# Side-chain swaps in a nanobody directed at ribosomal protein bS20

The target is bS20, a protein of the small ribosomal subunit, from Candidatus Dojkabacteria. The binder is a 118-residue nanobody, numbered sequentially along its chain.

Target sequence: MANTTSAKKAVRVSERRRSVNTRVSNSFKQARKAVTDAISAGDVKTAKSSLPKAYSQIDMAAKKGVIHKNTASRYKSRLSAKVKSAEATA

Starting nanobody: QVQLQESGGGLVQAGGSLRLSCAASGSTSSIDTMGWYRQAPGKEREFVAAIFRAGSPYYADSVKGRFTISRDNAKNTVYLQMNSLKPEDTAVYYCAVRLTFNPDKAYWGQGTQVTVSS

The two are predicted to dock like this:
């Protein structure tokens, strides 16, 4: 290995990245769940108001590489469609 | 196909308690979600609480900690225990159910009046 200084830096960077990815992953999952739980309960108003935060967290997860951008697009499209459907029949 | 009968409304002083019941009859085998909404004079109907068949409750923020929802699947009945009532809880309370195969459509009861005096 180059030296112990380079190895210690590499470990510190890897640990920091893992911590950030875990927070980003939890945040987008929680934001999605807030929307889907509200829809399932029949709380359309909360579902609508929770949608912008869910979009923001899904986009952040894609930006940080936690999910693929195609996955992020699919998640946002499906959430929007579910909220629109719930709104139309509420 | 589904008929709902609410009961338990009435007049109560602020800080008091009431328990609402709603019994479902008819084609009840596919009921998934049972819940409560309320409508005060001059306001839109608003969500209060729901409970899923598996027993998980879901509450509006304005009632968390004060109201408890429960259900008896064998009787197709949902209950709303309302504690620490406030004048702003005054409304007609409607029972609603949603079916597994069409969760966007709700069946509604006729409503029961809850009046909280200061």
């Amino acid at each position: 290995m180059a030296n112990t200084t380079s190895a210690k830096k590499a470990v510190r960077v890897s640990e920091r990245r893992r911590s950030v990815n875990t927070r980003v992953s939890n945040s987008f999952k929680q934001a999605r769940k807030a929307v889907t739980d509200a829809i399932s309960a029949g709380d359309v108003k909360t579902a609508k108001s929770s949608l912008p935060k869910a979009y923001s967290q899904i986009d952040m997860a894609a930006k940080k590489g936690v999910i693929h951008k195609n996955t992020a697009s699919r998640y946002k499209s499906r959430l929007s469609a579910k909220v629109k459907s719930a709104e139309a029949t509420a | 196909q589904v008929q709902l009968q609410e009961s338990g409304g009435g007049l109560v002083q602020a800080g008091g308690s009431l328990r609402l019941s709603c019994a479902a009859s008819g084609s009840t085998s596919s009921i998934d979600t049972m819940g409560w909404y309320r409508q005060a004079p001059g306001k839109e109907r608003e969500f209060v609480a729901a409970i899923f068949r598996a027993g998980s409750p879901y509450y509006a923020d304005s009632v968390k900690g004060r109201f408890t929802i429960s259900r008896d699947n064998a009787k197709n009945t949902v209950y709303l225990q309302m504690n620490s009532l406030k004048p702003e809880d005054t409304a007609v309370y409607y029972c609603a159910v949603r079916l597994t195969f069409n969760p966007d459509k709700a069946y509604w009861g006729q409503g029961t009046q809850v009046t909280v005096s200061s």

The site centers on the end of a target helix, Asp37 to Ala41, and the loop residues Gly42 and Asp43 that follow. Ser85 and Thr89, on the C-terminal helix, lie at its edge. All structures and binding effects here are computed, not measured, and may be mistaken.

At the start, the binder's CDR2 residues Ala50, Phe52 and Tyr58 gather around target Ala41. In the framework, Phe47 rests on Ala41 and the loop, and Tyr37 hydrogen-bonds to the backbone of Gly42. Each mutant is built on, and compared with, the current lead, initially this design. All swaps are in the binder.

## 1. T33D/F52Y/Y58L

In the T33D/F52Y/Y58L mutant, predicted recognition of the target is far poorer. In the lead, Thr33 of CDR1 grazes target Ser40 and Ala41, while Phe52 packs against both. Tyr58 covers Asp37, Ala38, Ala41 and Asp43, hydrogen-bonding to the last. The mutant has no reliable docking geometry, so the effects of an added charge, an added hydroxyl and a lost ring cannot be separated.

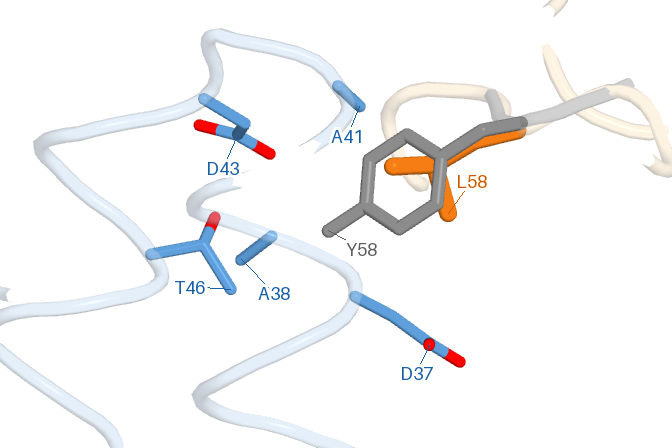
Y58L overlaid on the earlier pose near target Asp37, Ala38, Ala41, Asp43 and Thr46, with the old side chain gray, the new one orange and target residues blue. Here and below, any dashes link polar atoms that lie close in one sampled model; the text goes by what most predictions agree on, which may be fewer bonds.

## 2. Y58F/R98H/D104T

Under Y58F/R98H/D104T, the modelled affinity falls steeply. Phe58 lacks the hydroxyl that can bond to target Asp43. In CDR3, histidine replaces an arginine that brushes Ala41 and Gly42, and threonine replaces an aspartate that hydrogen-bonds to Ser85 and, through its backbone, to Thr89. No dependable complex emerges to show which change matters.

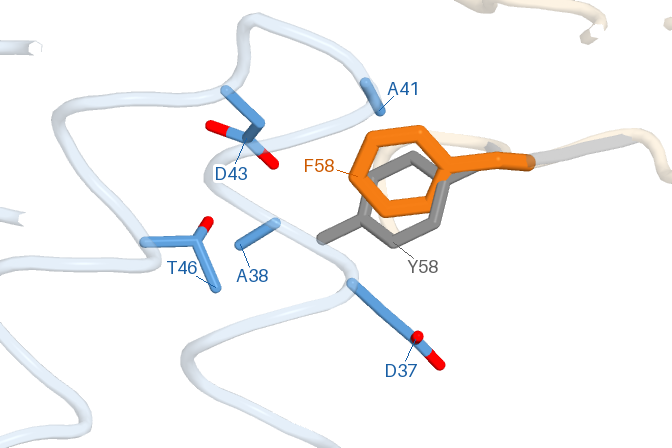
Y58F overlaid on the earlier pose, with target Asp37, Ala38, Ala41, Asp43 and Thr46.

## 3. T33G

Relative to the current lead, T33G is predicted to bind far worse. Thr33 makes only glancing contact with target Ser40 and Ala41, yet without its side chain the binder's placement becomes uncertain. Glycine may loosen CDR1, or remove a hydroxyl that is useful beside the helix end.

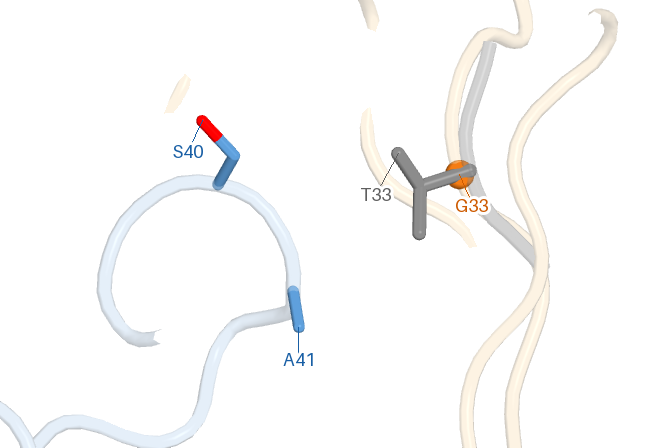
T33G overlaid on the earlier pose, with target Ser40 and Ala41.

## 4. F52Y

With F52Y installed, the nanobody is expected to be a greatly inferior binder. The phenylalanine lies against target Ser40 and Ala41, whereas the tyrosine mutant finds no convincing fit. Since only a hydroxyl is added, the position may have little room for a longer, more polar ring.

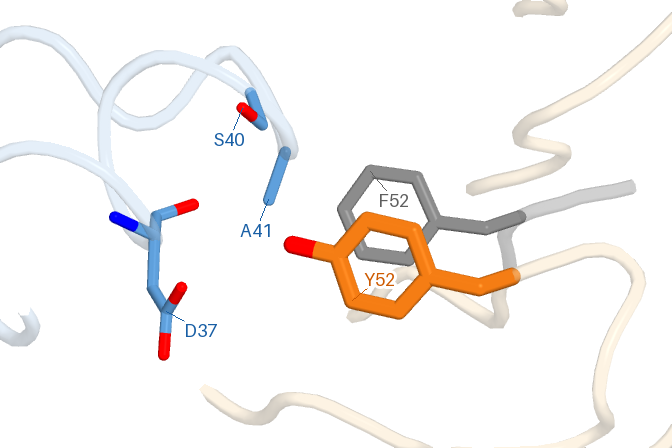
F52Y with target Asp37, Ser40 and Ala41.

## 5. R98Q

R98Q, compared with the current lead, is predicted to reduce affinity sharply. Arg98 only skims target Ala41 and Gly42, which hardly explains why the glutamine mutant cannot be placed with confidence. The arginine may support CDR3, or its positive charge may suit the partial negative charge at a helix's C-terminal end.

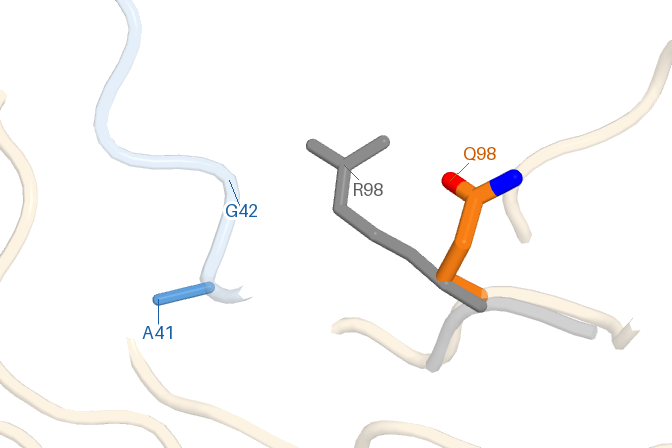
R98Q overlaid on the earlier pose, with target Ala41 and Gly42.

## 6. T33V/F52Y/D104S

The computed effect of T33V/F52Y/D104S is a severe impairment. Valine removes the hydroxyl of Thr33 near target Ser40, and serine shortens the residue that bonds to Ser85. No trustworthy arrangement results. Because F52Y is so damaging alone, this mutant says little about the other swaps.

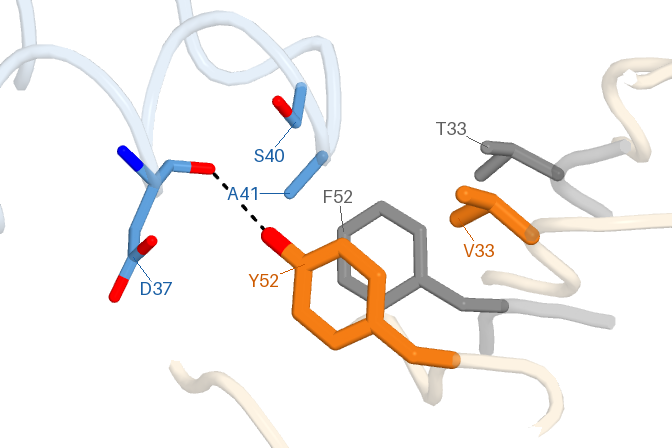
F52Y and T33V with target Asp37, Ser40 and Ala41.

## 7. F52W

In the F52W mutant, modelled recognition of the target is much poorer. A larger indole replaces the phenyl ring on target Ser40 and Ala41, and the binding mode is left unresolved. Together with F52Y, this suggests crowding at position 52.

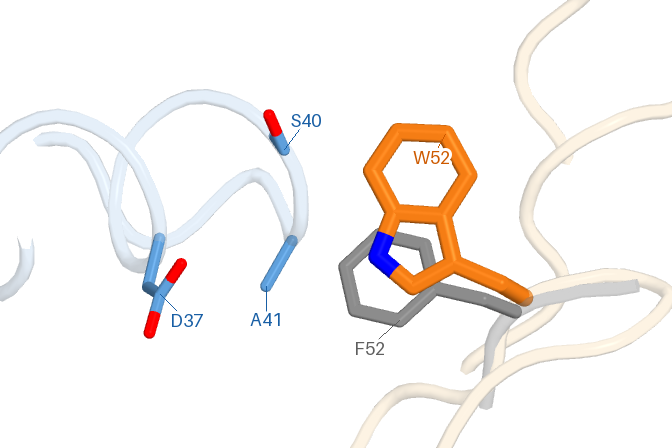
F52W overlaid on the earlier pose, with target Asp37, Ser40 and Ala41.

## 8. F52L

Under F52L, the predicted affinity rises. Where phenylalanine met target Ser40 and Ala41, leucine meets Asp37 and Ala41, and the binder's Thr33 now packs on Ala41 too. The gain comes even though Phe47 loses contact with Ala41 and Tyr58 loses its hydrogen bond to Asp43. A smaller nonpolar side chain plausibly lets the helix sit more comfortably. F52L becomes the current lead.

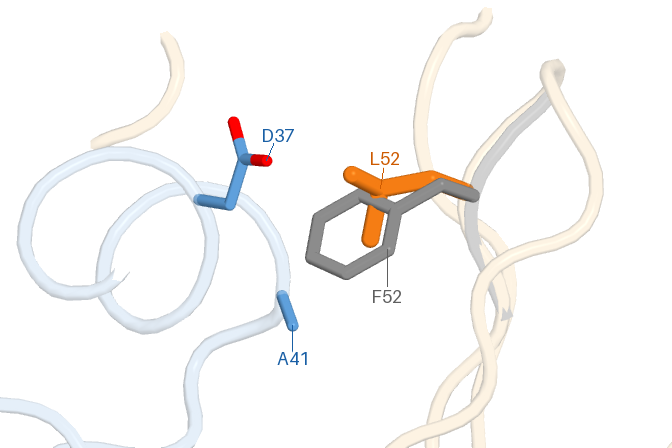
F52L with target Asp37 and Ala41, the old binder laid onto the new pose.

## 9. P103V

Relative to the current lead, P103V is expected to bind about the same. Pro103 in CDR3 has only a faint contact with target Ser40, and valine packs against it more fully. The closer contact brings no clear benefit, and the swap is not kept.

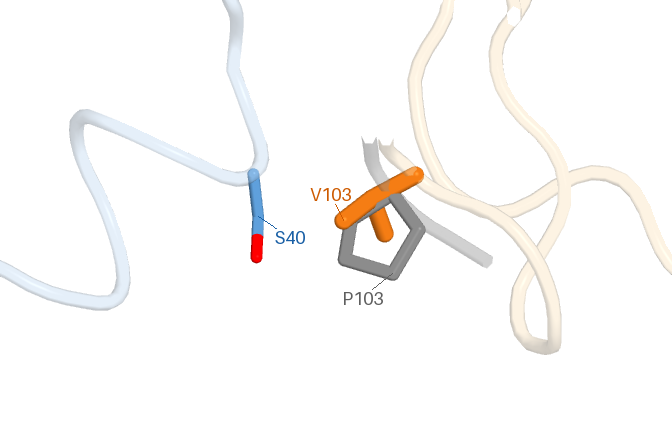
P103V with target Ser40.

## 10. L52D/Y58R/D104L

With L52D/Y58R/D104L installed, the nanobody is predicted to be an inferior binder. Asp52 gives up leucine's packing on target Asp37 and Ala41. Arg58 keeps Ala38 and forms a salt bridge with Asp43, but abandons Asp37, Ala41 and Thr46, which the tyrosine covers in this lead. Leu104 packs on Ser85 and Ala86, where the aspartate now has no stable contact.

Elsewhere, the binder's Tyr37 gains a hydrogen bond to the Ala41 backbone, while Thr33 leaves Ala41 and Phe47 leaves Gly42. The new contacts apparently do not repay the lost central packing.

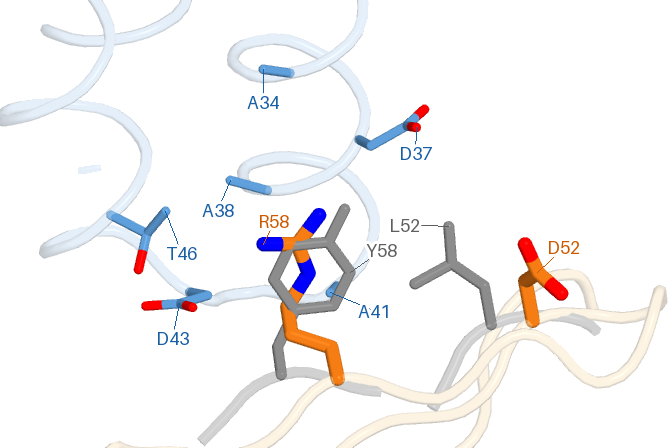
Y58R and L52D with target Ala34, Asp37, Ala38, Ala41, Asp43 and Thr46.

## 11. L52S/Y58R/D104G

L52S/Y58R/D104G, compared with the current lead, is predicted to reduce affinity greatly. Leu52 and Tyr58, which both cover target Asp37 and Ala41, again give way to polar residues, and glycine may make CDR3 more flexible. The mutant yields no credible pose, so these remain possible causes only.

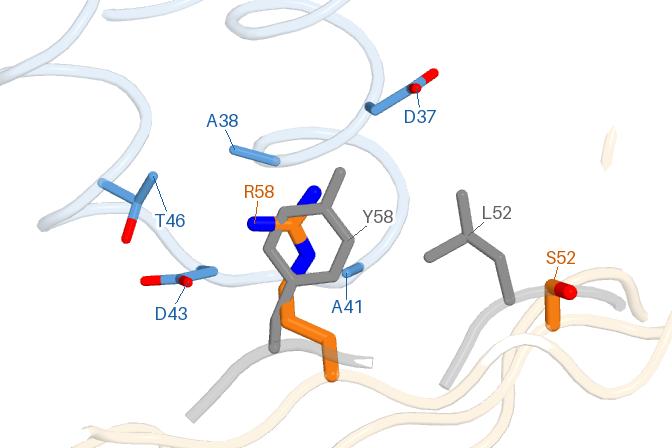
Y58R and L52S with target Asp37, Ala38, Ala41, Asp43 and Thr46.

## 12. T33S

The computed effect of T33S is a large improvement. In the lead, Thr33 hydrogen-bonds to the backbone of target Ser40 and packs on Ala41. Serine keeps the bond and sheds the packing. Carbonyls at a helix end lack their usual helical partners, so a hydroxyl suits this spot, and threonine's methyl may have crowded it. That reading also fits the earlier result with glycine, which has no hydroxyl. T33S joins F52L in the current lead.

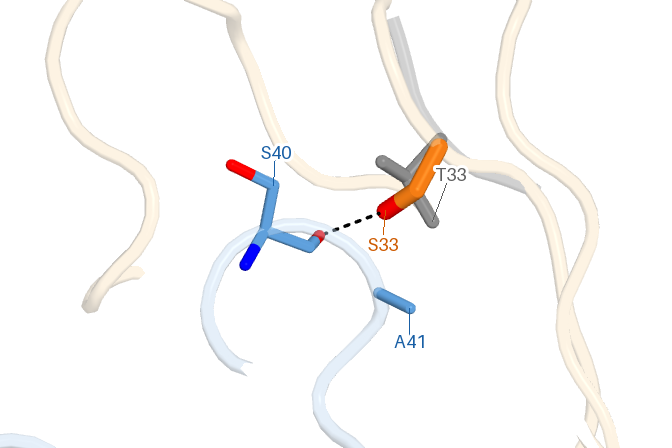
T33S with target Ser40 and Ala41.

## 13. P103V

In the P103V mutant of this new lead, predicted recognition is essentially unchanged. Proline now packs on target Ser40 itself, and valine does likewise. Either compact nonpolar residue seems adequate, and proline stays.

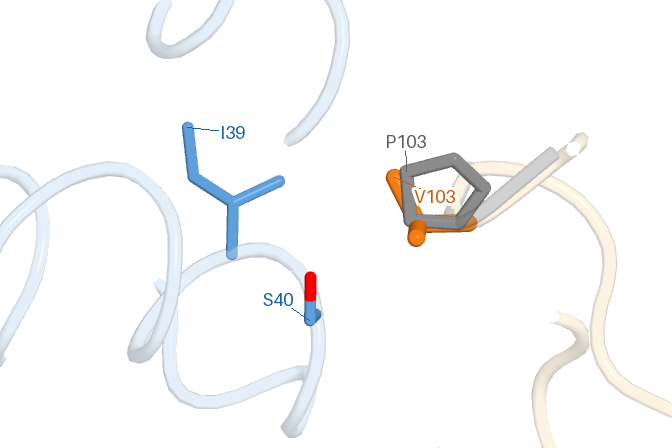
P103V with target Ile39 and Ser40.

## 14. Y58K/Y59F/R98L

Under Y58K/Y59F/R98L, the expected affinity drops a long way. Lysine replaces the broad Tyr58 ring, phenylalanine replaces a CDR2 tyrosine that just reaches target Asp43, and leucine replaces Arg98, which now packs on Gly42. The complex is too uncertain to interpret, although losing Arg98 was also costly in the single mutant R98Q.

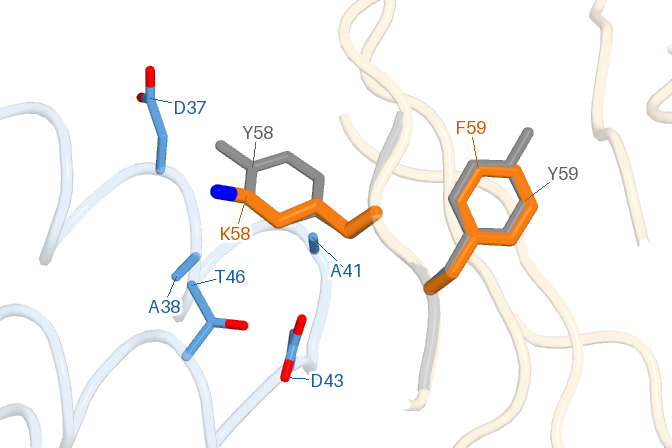
Y58K and Y59F overlaid on the earlier pose, with target Asp37, Ala38, Ala41, Asp43 and Thr46.

## 15. D32E/P103V/D104L

Relative to the current lead, D32E/P103V/D104L is predicted to bind better. Residue 32 in CDR1 remains at the fringe of target Ser40, and Val103 packs on Ser40 as proline did. Asp104, which in this lead touches and hydrogen-bonds to Ser85, becomes a leucine lying against Ser85 and Ala86.

Nonpolar coverage of the C-terminal helix is a plausible source of the gain, especially as P103V alone makes little difference. However, neither D104L nor D32E is tested alone, so credit belongs to the set. All three swaps enter the current lead.

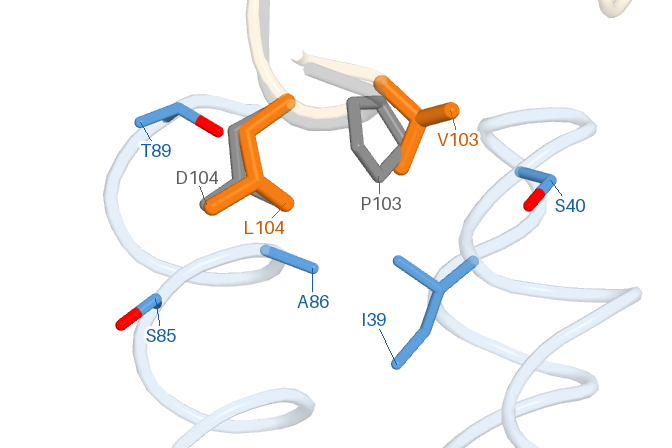
D104L and P103V with target Ile39, Ser40, Ser85, Ala86 and Thr89.

## 16. F101T

With F101T installed, the nanobody is expected to be a roughly equivalent binder. Neither side chain at this CDR3 position makes lasting contact with the target, which probably explains why so large a chemical change is tolerated. Phe101 is retained.

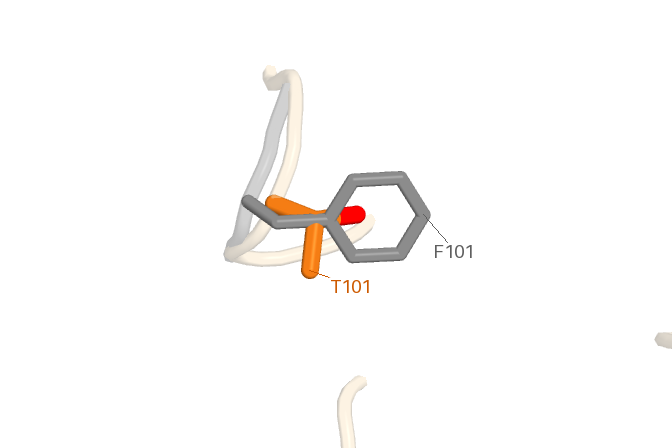
F101T, with no target residue close enough to be drawn.

## 17. Y58R

Y58R, compared with the current lead, is predicted to reduce affinity. Tyrosine spans target Asp37, Ala38, Ala41, Asp43 and Thr46, while arginine keeps only Ala38. A salt bridge between the binder's framework Asp61 and target Lys45 also disappears. Despite the nearby aspartates, this patch appears to reward a broad ring more than a positive charge.

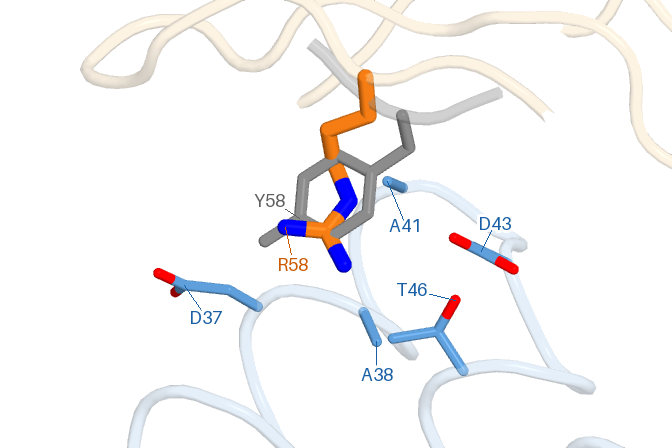
Y58R with target Asp37, Ala38, Ala41, Asp43 and Thr46.

## 18. Y58M

The computed effect of Y58M is an impairment. Methionine retains target Ala38, Ala41 and Thr46 but misses Asp37 and Asp43, and the bridge from binder Asp61 to Lys45 is again lost. A flexible nonpolar chain seems to replace the tyrosine only in part, so Tyr58 stays.

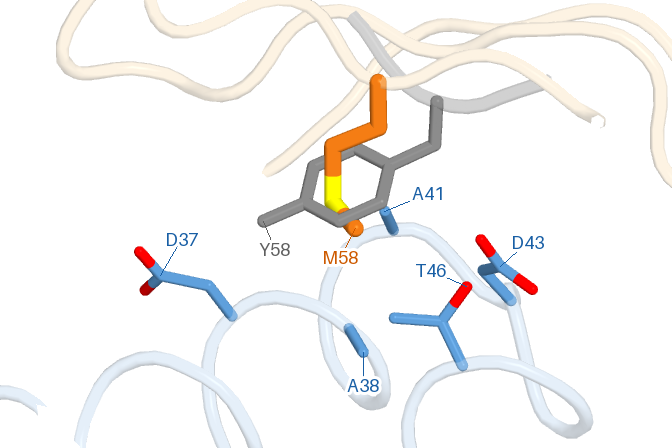
Y58M with target Asp37, Ala38, Ala41, Asp43 and Thr46.

## The resulting design

The best design carries D32E/T33S/F52L/P103V/D104L. It is predicted to bind far better than the starting nanobody, and its interface is modelled with confidence.

Final nanobody: QVQLQESGGGLVQAGGSLRLSCAASGSTSSIESMGWYRQAPGKEREFVAAILRAGSPYYADSVKGRFTISRDNAKNTVYLQMNSLKPEDTAVYYCAVRLTFNVLKAYWGQGTQVTVSS

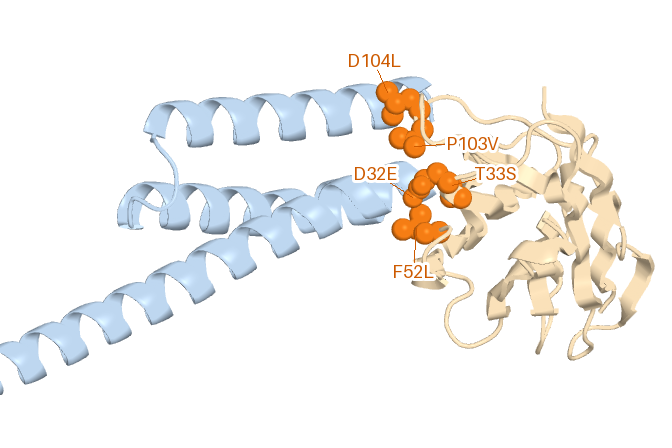
The whole final complex, with the target pale blue, the binder pale orange and side chains that differ from the start as orange spheres.

## What this target wants from a binder

The predictions favor a close fit around the target's helix end at Ser40 and Ala41. Binder position 33 does best with serine, whose small hydroxyl side chain bonds to the Ser40 backbone. Position 52 does best with leucine, packed on Asp37, Ser40 and Ala41, and position 58 with tyrosine, spread from Asp37 across to Asp43 and Thr46. Arg98, against Gly42, is worth keeping.

The binder's Tyr37, Phe47, Ala50 and Asp61 complete the modelled interface, but are never varied. At the edge, position 103 accepts proline or valine, and leucine at 104 covers Ser85 and Ala86 as part of a favorable set. Position 101 tolerates threonine.

The predictions disfavor glycine at 33, tyrosine or tryptophan at 52, arginine or methionine at 58, and glutamine at 98. Polar replacements for Leu52 also fare poorly, though they appear only alongside other swaps.